Q: The target is a lipocalin-like domain-containing protein from Actinomycetes: MTLTTDDLIGAWKLLTATAVFADGERRPEFGPDTAGYLSYSANGIVSAILGDMTRPVSGSSDPQRISREEQAAMAHGLIAYAGPYTVTADGTVIHHVDIALFTDWQGKPQRRHAQIAGNELRITGSPRTSSDGRTFHSELIWERLTP

The starting design is a 94-residue minibinder: SPEEALSEFAAAFELLKRLPRASVSLLGVMAEAANDGELKALAERYSSLDERLRAARRRGEGGREEVREVERQMREVERAFLEAAERAYERMLQ

Computed backbone of the complex, before any changes:
Amino acid sequence: MTLTTDDLIGAWKLLTATAVFADGERRPEFGPDTAGYLSYSANGIVSAILGDMTRPVSGSSDPQRISREEQAAMAHGLIAYAGPYTVTADGTVIHHVDIALFTDWQGKPQRRHAQIAGNELRITGSPRTSSDGRTFHSELIWERLTP
Amino acid sequence: SPEEALSEFAAAFELLKRLPRASVSLLGVMAEAANDGELKALAERYSSLDERLRAARRRGEGGREEVREVERQMREVERAFLEAAERAYERMLQ
């Protein structure tokens, strides 16, 4: 079934984020306590925030009062980006990242294979190399938020 | 494949026409899909101007005049890109 922009429009809550390794191992990409939201607007913008819910808290109400080390720990295990999106006739979704926590992604396309079955959206990414040298890809399952 | 390239270009072109400001990624995707030298050069120029814009903005009030000038140039590049994209699209349909 060919994916369209209309199929994507709305808000989605993360169910799982799985790292799938070439040797067949599967594990939670951001650990066992992961959350996220993904939104596709009708006017063509995608926003994604997801990650590890065990990231530390500082106890401070003022972001300007935390150390650089605390800032780094809060950012580790979080993905956040936004920008335009397009859907091609073959069902590829392209996220055109304008702003991102990992600034190397800014200005670059992220191509995703996306499949919708009922109220679930499955997004898979391109193969990457982990810090330990193994090849893996991400598999994210999202649930549509109903009114 | 040529069908995939046309599809990527067309989707990006429709969105670009509706955006109040071009996205660096959209221009890059369009230029590569068309494999068009003029579009690639314009996309690269736009990307460089975008970097310069951010640098000028980091300077705050001292960069204000440069921000205005860079924004002007970016609008000119975007206009030129749209015109070249129309021609590239016609070629891809043939």
């Amino acid at each position: 079934m060919t994916l369209t922009t209309d199929d994507l429009i709305g808000a989605w809550k993360l169910l799982t984020a799985t790292a799938v390794f070439a040797d067949g191992e599967r594990r939670p990409e951001f650990g066992p306590d992961t959350a996220g939201y993904l939104s596709y607007s009708a006017n063509g913008i995608v926003s994604a925030i997801l990650g590890d819910m065990t990231r530390p808290v500082s106890g401070s109400s003022d972001p300007q009062r935390i150390s650089r080390e605390e800032q780094a720990a809060m950012a580790h295990g979080l993905i956040a980006y936004a920008g335009p999106y397009t859907v091609t006739a073959d069902g590829t979704v392209i996220h055109h990242v304008d702003i991102a926590l990992f600034t190397d992604w800014q200005g670059k396309p992220q191509r995703r294979h996306a499949q919708i079955a009922g109220n679930e959206l499955r997004i898979t990414g391109s193969p990457r190399t982990s810090s330990d040298g193994r090849t893996f890809h991400s598999e994210l399952i999202w649930e549509r938020l109903t009114p | 494949s040529p069908e995939e390239a046309l599809s990527e270009f067309a989707a990006a072109f429709e969105l670009l026409k509706r955006l109040p400001r071009a996205s660096v990624s959209l221009l890059g995707v369009m230029a590569e899909a068309a494999n068009d030298g003029e579009l690639k050069a314009l996309a690269e120029r736009y990307s460089s101007l975008d970097e310069r814009l951010r640098a000028a903005r980091r300077r705050g009030e001292g960069g204000r005049e440069e921000v205005r000038e860079v924004e002007r140039q970016m609008r000119e590049v975007e206009r030129a890109f749209l015109e070249a994209a129309e021609r590239a699209y016609e070629r891809m349909l043939q």

How does it sit?

A: Its first two helices and their connecting loop lie against the target's strands. Helix 1 runs over the target's P84, T86, T88 and I94, while helix 2 covers the target's H96 and G107 to P109. All structures here, and the effects of every sequence change, are computed by a model rather than measured.

Q: The first mutant changes the binder's A to V at position 11 and V to Q at 29. A11 touches the target's T86, and V29 its H96 and P109. What happens?

A: The pair is predicted to be harmless, with no real gain, so the starting design remains the current lead. Q29 hydrogen-bonds to the target's T86 and H96, but V11 makes no steady contact and the binder's E8 loses a salt bridge. Gains and losses may cancel.

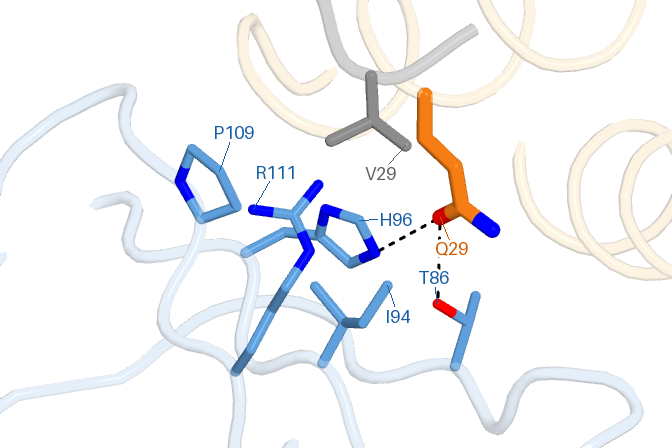
V to Q at 29 by target T86, H96 and P109, with the old side chain gray, the new orange and target residues blue. The close-ups each come from a single predicted structure, whose polar contacts are dashed; the text counts only contacts that most of the models share.

Q: Next come E to D at position 8 and L to A at 15. E8 rests on the target's T88 and I94 and forms a salt bridge with its R111; L15 covers its P84 and T86.

A: This is a much poorer predicted binder, with no reliable placement on the target. Both side chains shorten, perhaps leaving their partners out of reach.

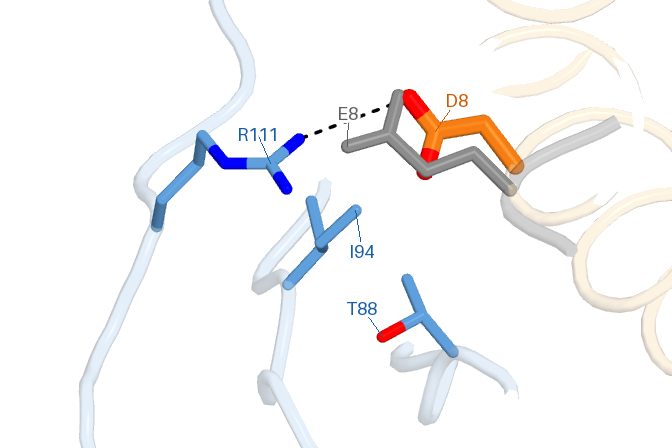
E to D at 8, with target T88, I94 and R111.

Q: What about A to M at position 11, over the target's T86, with S to L at 25? S25 hydrogen-bonds to the target's H96 and touches its K108.

A: The combination is predicted to be very harmful, and the model cannot dock it convincingly. Leucine lacks serine's hydroxyl, and either larger residue might crowd the interface.

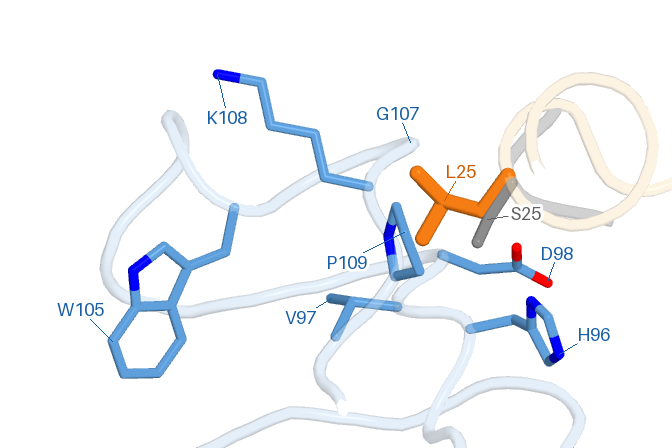
S to L at 25, laid onto the earlier design's pose, near target H96, G107 and K108.

Q: Now E to R at position 8, the partner of the target's R111, and L to F at 26, which lies against the target's P84 and H96?

A: The mutant is a far poorer predicted binder, and its position is uncertain. Arginine would face a like charge, and phenylalanine may be too bulky.

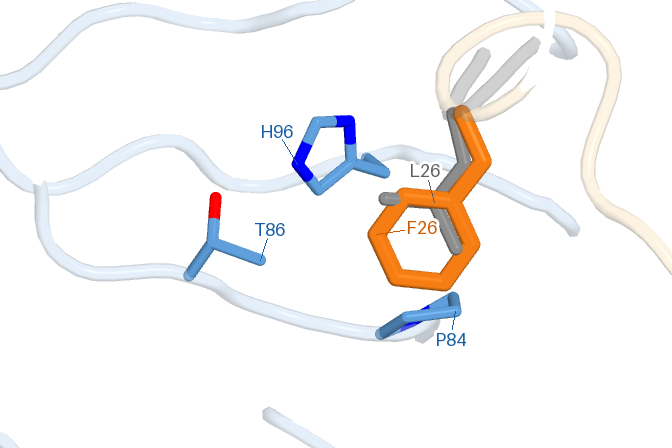
L to F at 26, with target P84, T86 and H96.

Q: Take S to N at position 23 and L to R at 26. S23 touches the target's P84 and hydrogen-bonds to its D98, and L26 shares that proline.

A: These are predicted to be strongly harmful, leaving no trustworthy complex. A charge at 26 may suit the proline's nonpolar ring badly, though asparagine could also contribute.

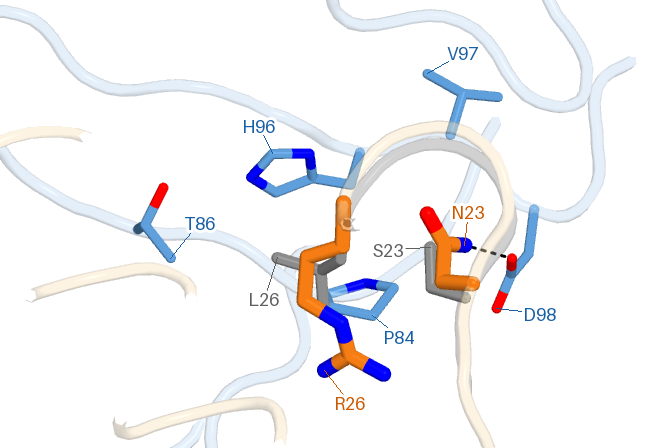
S to N at 23 and L to R at 26, near target P84, H96 and D98.

Q: And L to M at position 15, with A to G at 85? L15 contacts the target's P84 and T86, while the binder's A85, in helix 4, has no steady target contact.

A: That makes a much better predicted binder, and both mutations enter the current lead. M15 keeps leucine's contacts and adds the target's G44, and the binder's R18 gains a hydrogen bond to the backbone of the target's A42. Flexible, unbranched methionine may fit this surface more closely. G85 stays off the interface, though an indirect effect is possible.

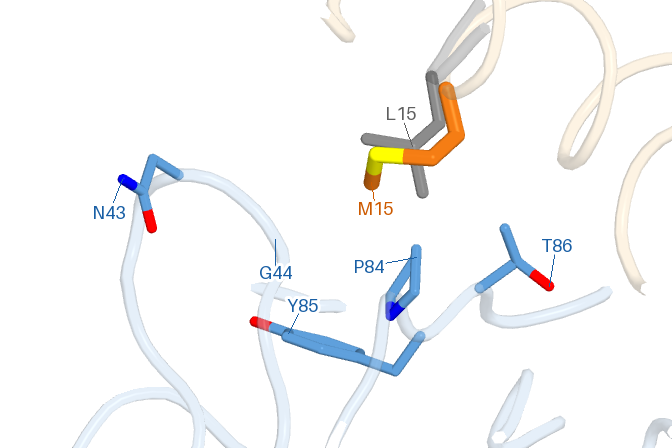
L to M at 15, with target G44, P84 and T86.

Q: On that background, what of S to H at position 23, beside the target's P84 and D98, and L to Y at 26, on its P84 and H96?

A: The result is a far poorer predicted binder, with no dependable docking. Two rings may be more than the space around the proline allows.

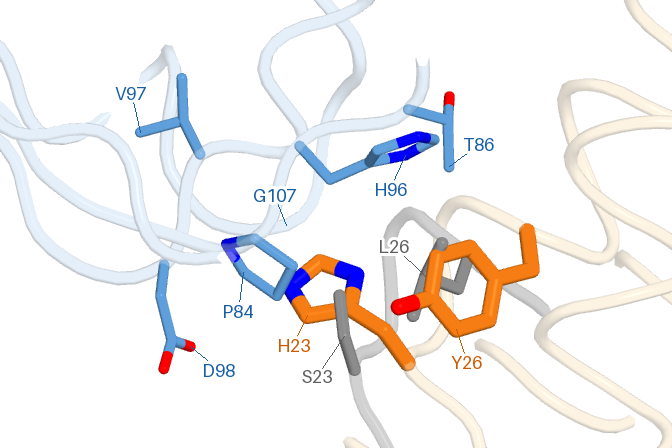
S to H at 23 and L to Y at 26, near target P84, H96 and D98.

Q: Consider E to Y at position 8 and M to W at 15. E8 pairs with the target's R111, and M15 spans its G44, P84 and T86.

A: Together they are predicted to be very harmful, and the binder finds no convincing position. Tyrosine cannot form the salt bridge, and either aromatic might push helix 1 away.

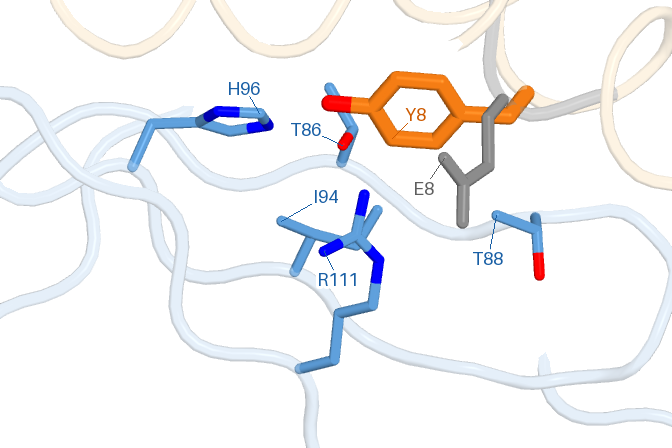
E to Y at 8, laid onto the earlier design's pose, with target T88, I94 and R111.

Q: How about S to A at position 7 and V to I at 29? S7 hydrogen-bonds to the backbone of the target's A89, and V29 meets its H96 and P109.

A: This mutant is a much poorer predicted binder. A7 touches the target's T88 but cannot make the hydrogen bond. I29 keeps valine's contacts, while the binder's S25 stops packing against the target's G107. The missing hydroxyl may matter, or isoleucine may nudge helix 2.

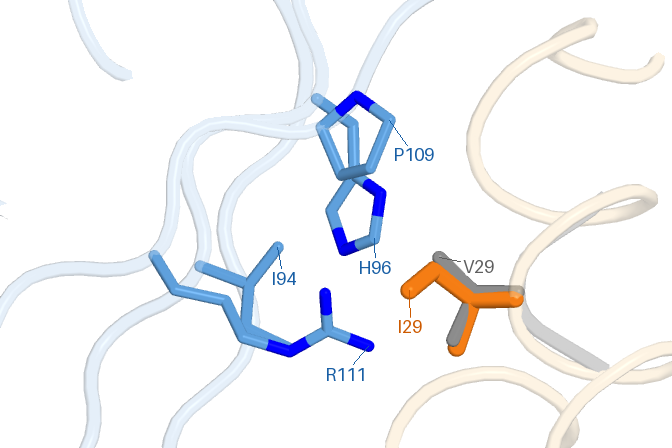
V to I at 29, with target H96, P109 and R111.

Q: Suppose V to I at position 29 comes with S to A at 25. In the current lead, S25 hydrogen-bonds to the target's H96 and, backbone to backbone, to its G107.

A: That pairing is predicted to be severely harmful, with no credible arrangement. Alanine would lose the bond to histidine, but both mutants carrying I29 fare badly, so serine's loss may not be the whole cause.

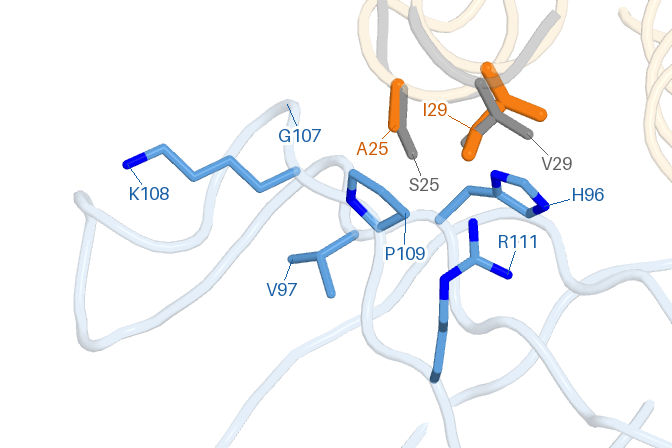
S to A at 25 and V to I at 29, near target H96, G107 and P109.

Q: Next are L to F at position 19 and L to M at 26. Both leucines touch the target's P84, and L26 also its H96.

A: They are predicted to be harmless, without improving matters, so the current lead stays. M26 keeps both contacts, suggesting that a flexible nonpolar chain fits there. F19 moves to the target's N43, and the binder's A11, M15 and R18 each lose a contact, at little apparent cost.

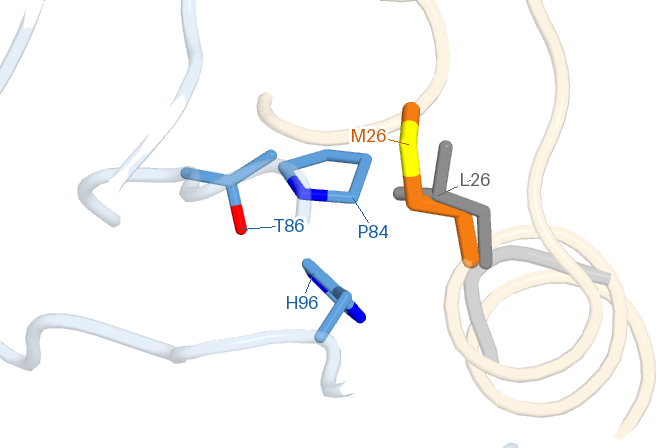
L to M at 26, with target P84, T86 and H96.

Q: What about S to P at position 25 and V to T at 29, both neighbors of the target's H96?

A: A far poorer predicted binder results, and its placement is unresolved. Proline lacks both the hydroxyl and a backbone NH for hydrogen bonding, while threonine makes a nonpolar contact more polar.

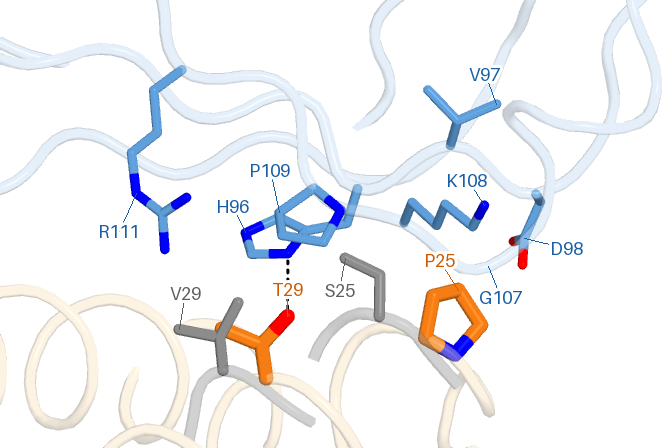
S to P at 25 and V to T at 29, near target H96, G107 and P109.

Q: Now M to L at position 15, over the target's G44, P84 and T86, with E to A at 83, a binder position without steady target contact?

A: It is a poorer predicted binder. L15 only grazes the target, A83 stays clear, and the binder's A11, R18 and L26 lose contacts. With G85 still present, this points to methionine as the source of the earlier gain, although the mutation at 83 prevents a clean comparison.

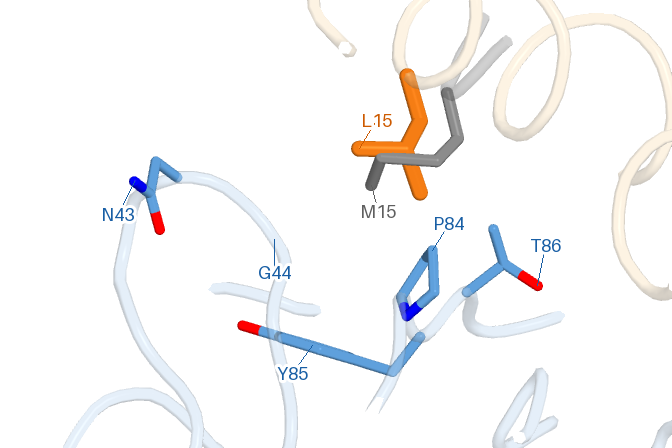
M to L at 15, with target G44, P84 and T86.

Q: And A to R at position 11, on the target's T86, with L to E at 26, on its P84 and H96?

A: These are predicted to be highly harmful, and no reliable complex emerges. Both put charges into packing positions, where shedding water is probably costly.

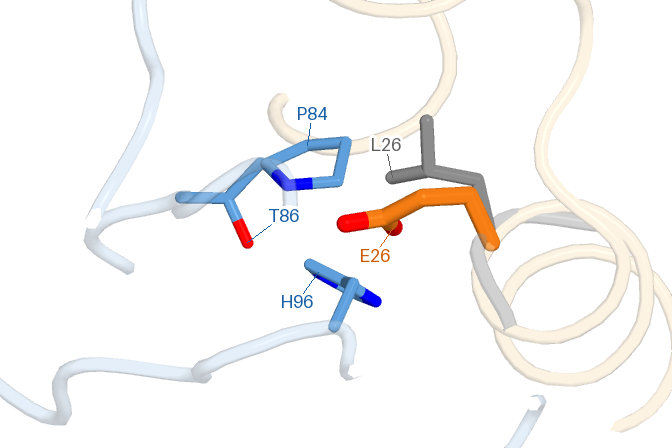
L to E at 26, laid onto the earlier design's pose, with target P84, T86 and H96.

Q: Another mutant has E to H at position 4 and V to Y at 29. E4 lies near the target's like-charged D90, and V29 against its H96 and P109.

A: It is a much poorer predicted binder, with no clear docking position. Removing a repulsion seems unlikely to hurt, so tyrosine's bulk is the likelier cause.

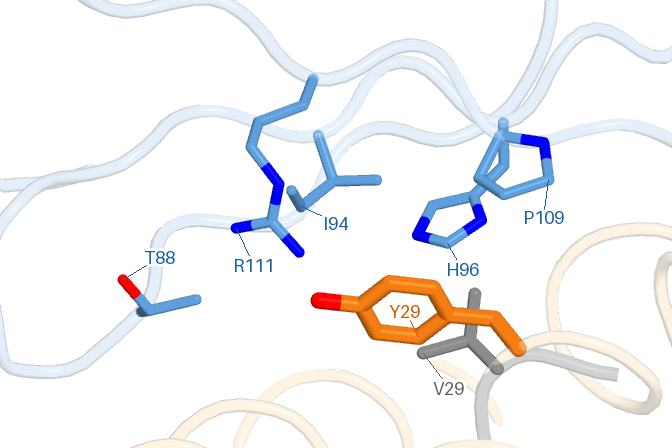
V to Y at 29, with target H96, P109 and R111.

Q: What of A to M at position 11, touching the target's T86, and V to G at 24, touching its G107?

A: The pair is predicted to be harmful. M11 still meets the threonine, but G24 hardly reaches the target and the binder's R18 loses its hydrogen bond. Glycine removes packing and may loosen the helix. Since M11 can dock here, suspicion for the earlier mutant carrying it shifts toward L25.

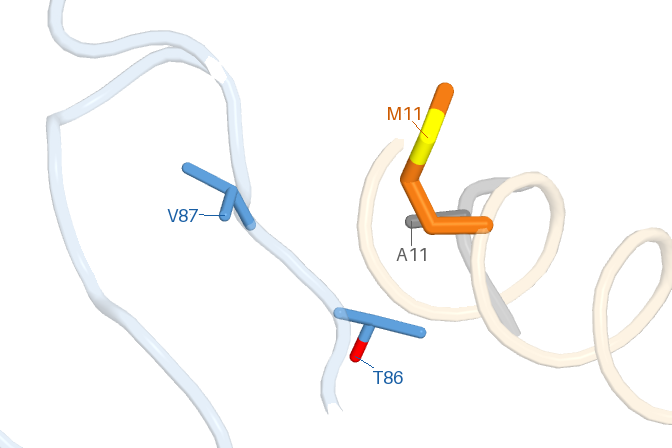
A to M at 11, with target T86 and V87.

Q: Then E to D at position 4, near the target's D90, and E to Q at 8, the partner of its R111?

A: This gives a poorer predicted binder. D4 remains close to a like charge. Q8 still rests on the target's T88 and I94, but an ordinary hydrogen bond replaces the salt bridge, suggesting that the charge matters as well as the length.

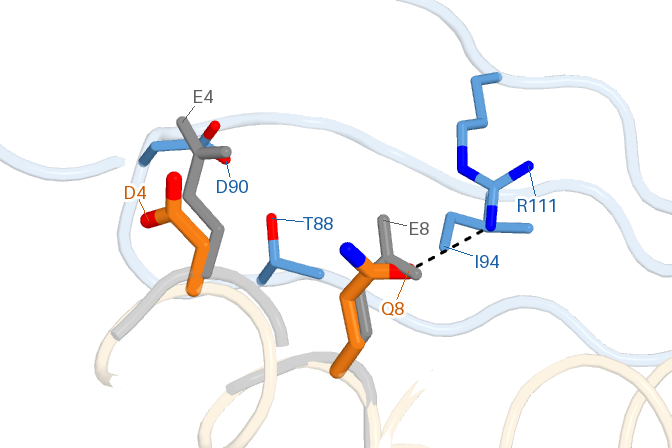
E to Q at 8 and E to D at 4, with target D90, I94 and R111.

Q: How about V to I at position 24, against the target's G107, and L to I at 26, against its P84 and H96?

A: The mutations are predicted to be helpful, and both join the current lead. Each isoleucine keeps its predecessor's partners. The binder's R18 gains packing with the target's N43, while its S23 loses the hydrogen bond to the target's D98. A snugger fit is plausible, but these contacts do not clearly explain the gain or single out either mutation.

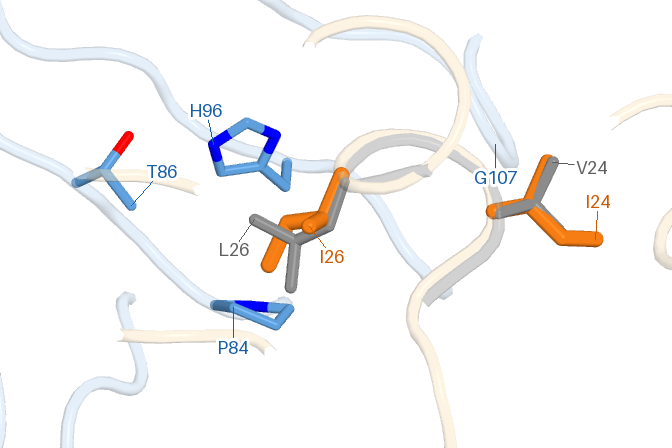
L to I at 26 and V to I at 24, with target P84, H96 and G107.

Q: Which design is best overall?

A: That last mutant, which carries M15, I24, I26 and G85. It is a much better predicted binder than the start, with a confidently modelled interface: SPEEALSEFAAAFEMLKRLPRASISILGVMAEAANDGELKALAERYSSLDERLRAARRRGEGGREEVREVERQMREVERAFLEAGERAYERMLQ

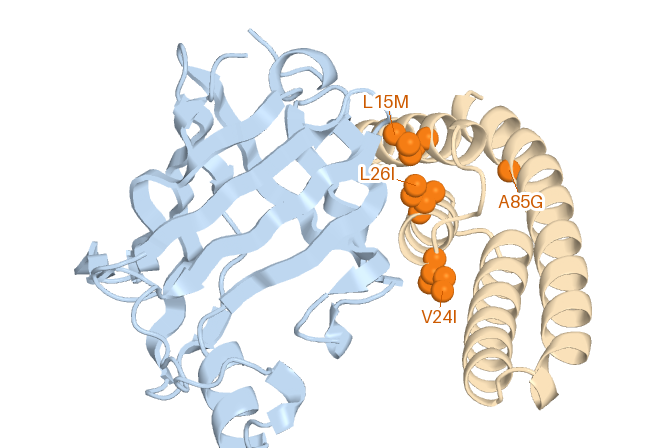
The final complex, target pale blue and binder pale orange, with side chains that differ from the start as orange spheres.

Q: What does this target want from a binder?

A: The predictions favor medium-sized nonpolar side chains over the target's strands: methionine at binder position 15 across the target's G44, P84 and T86, isoleucine at 26 against its P84 and H96, and isoleucine at 24 on its G107. Leucine or methionine also serves at 26. Alanine suits binder position 11 and valine 29, though valine and glutamine there are tolerated together.

Around that core, they favor keeping the binder's polar anchors: E8 for the target's R111, S25 for its H96 and G107, and S7 for the backbone of its A89. The binder's R18 adds hydrogen bonds to the backbone of the target's A42 and N43.

They disfavor aromatics at binder positions 8, 15, 26 and 29, charges at 11 and 26, and replacing those anchors. Because every mutant changes two residues, these preferences are inferences from pairs.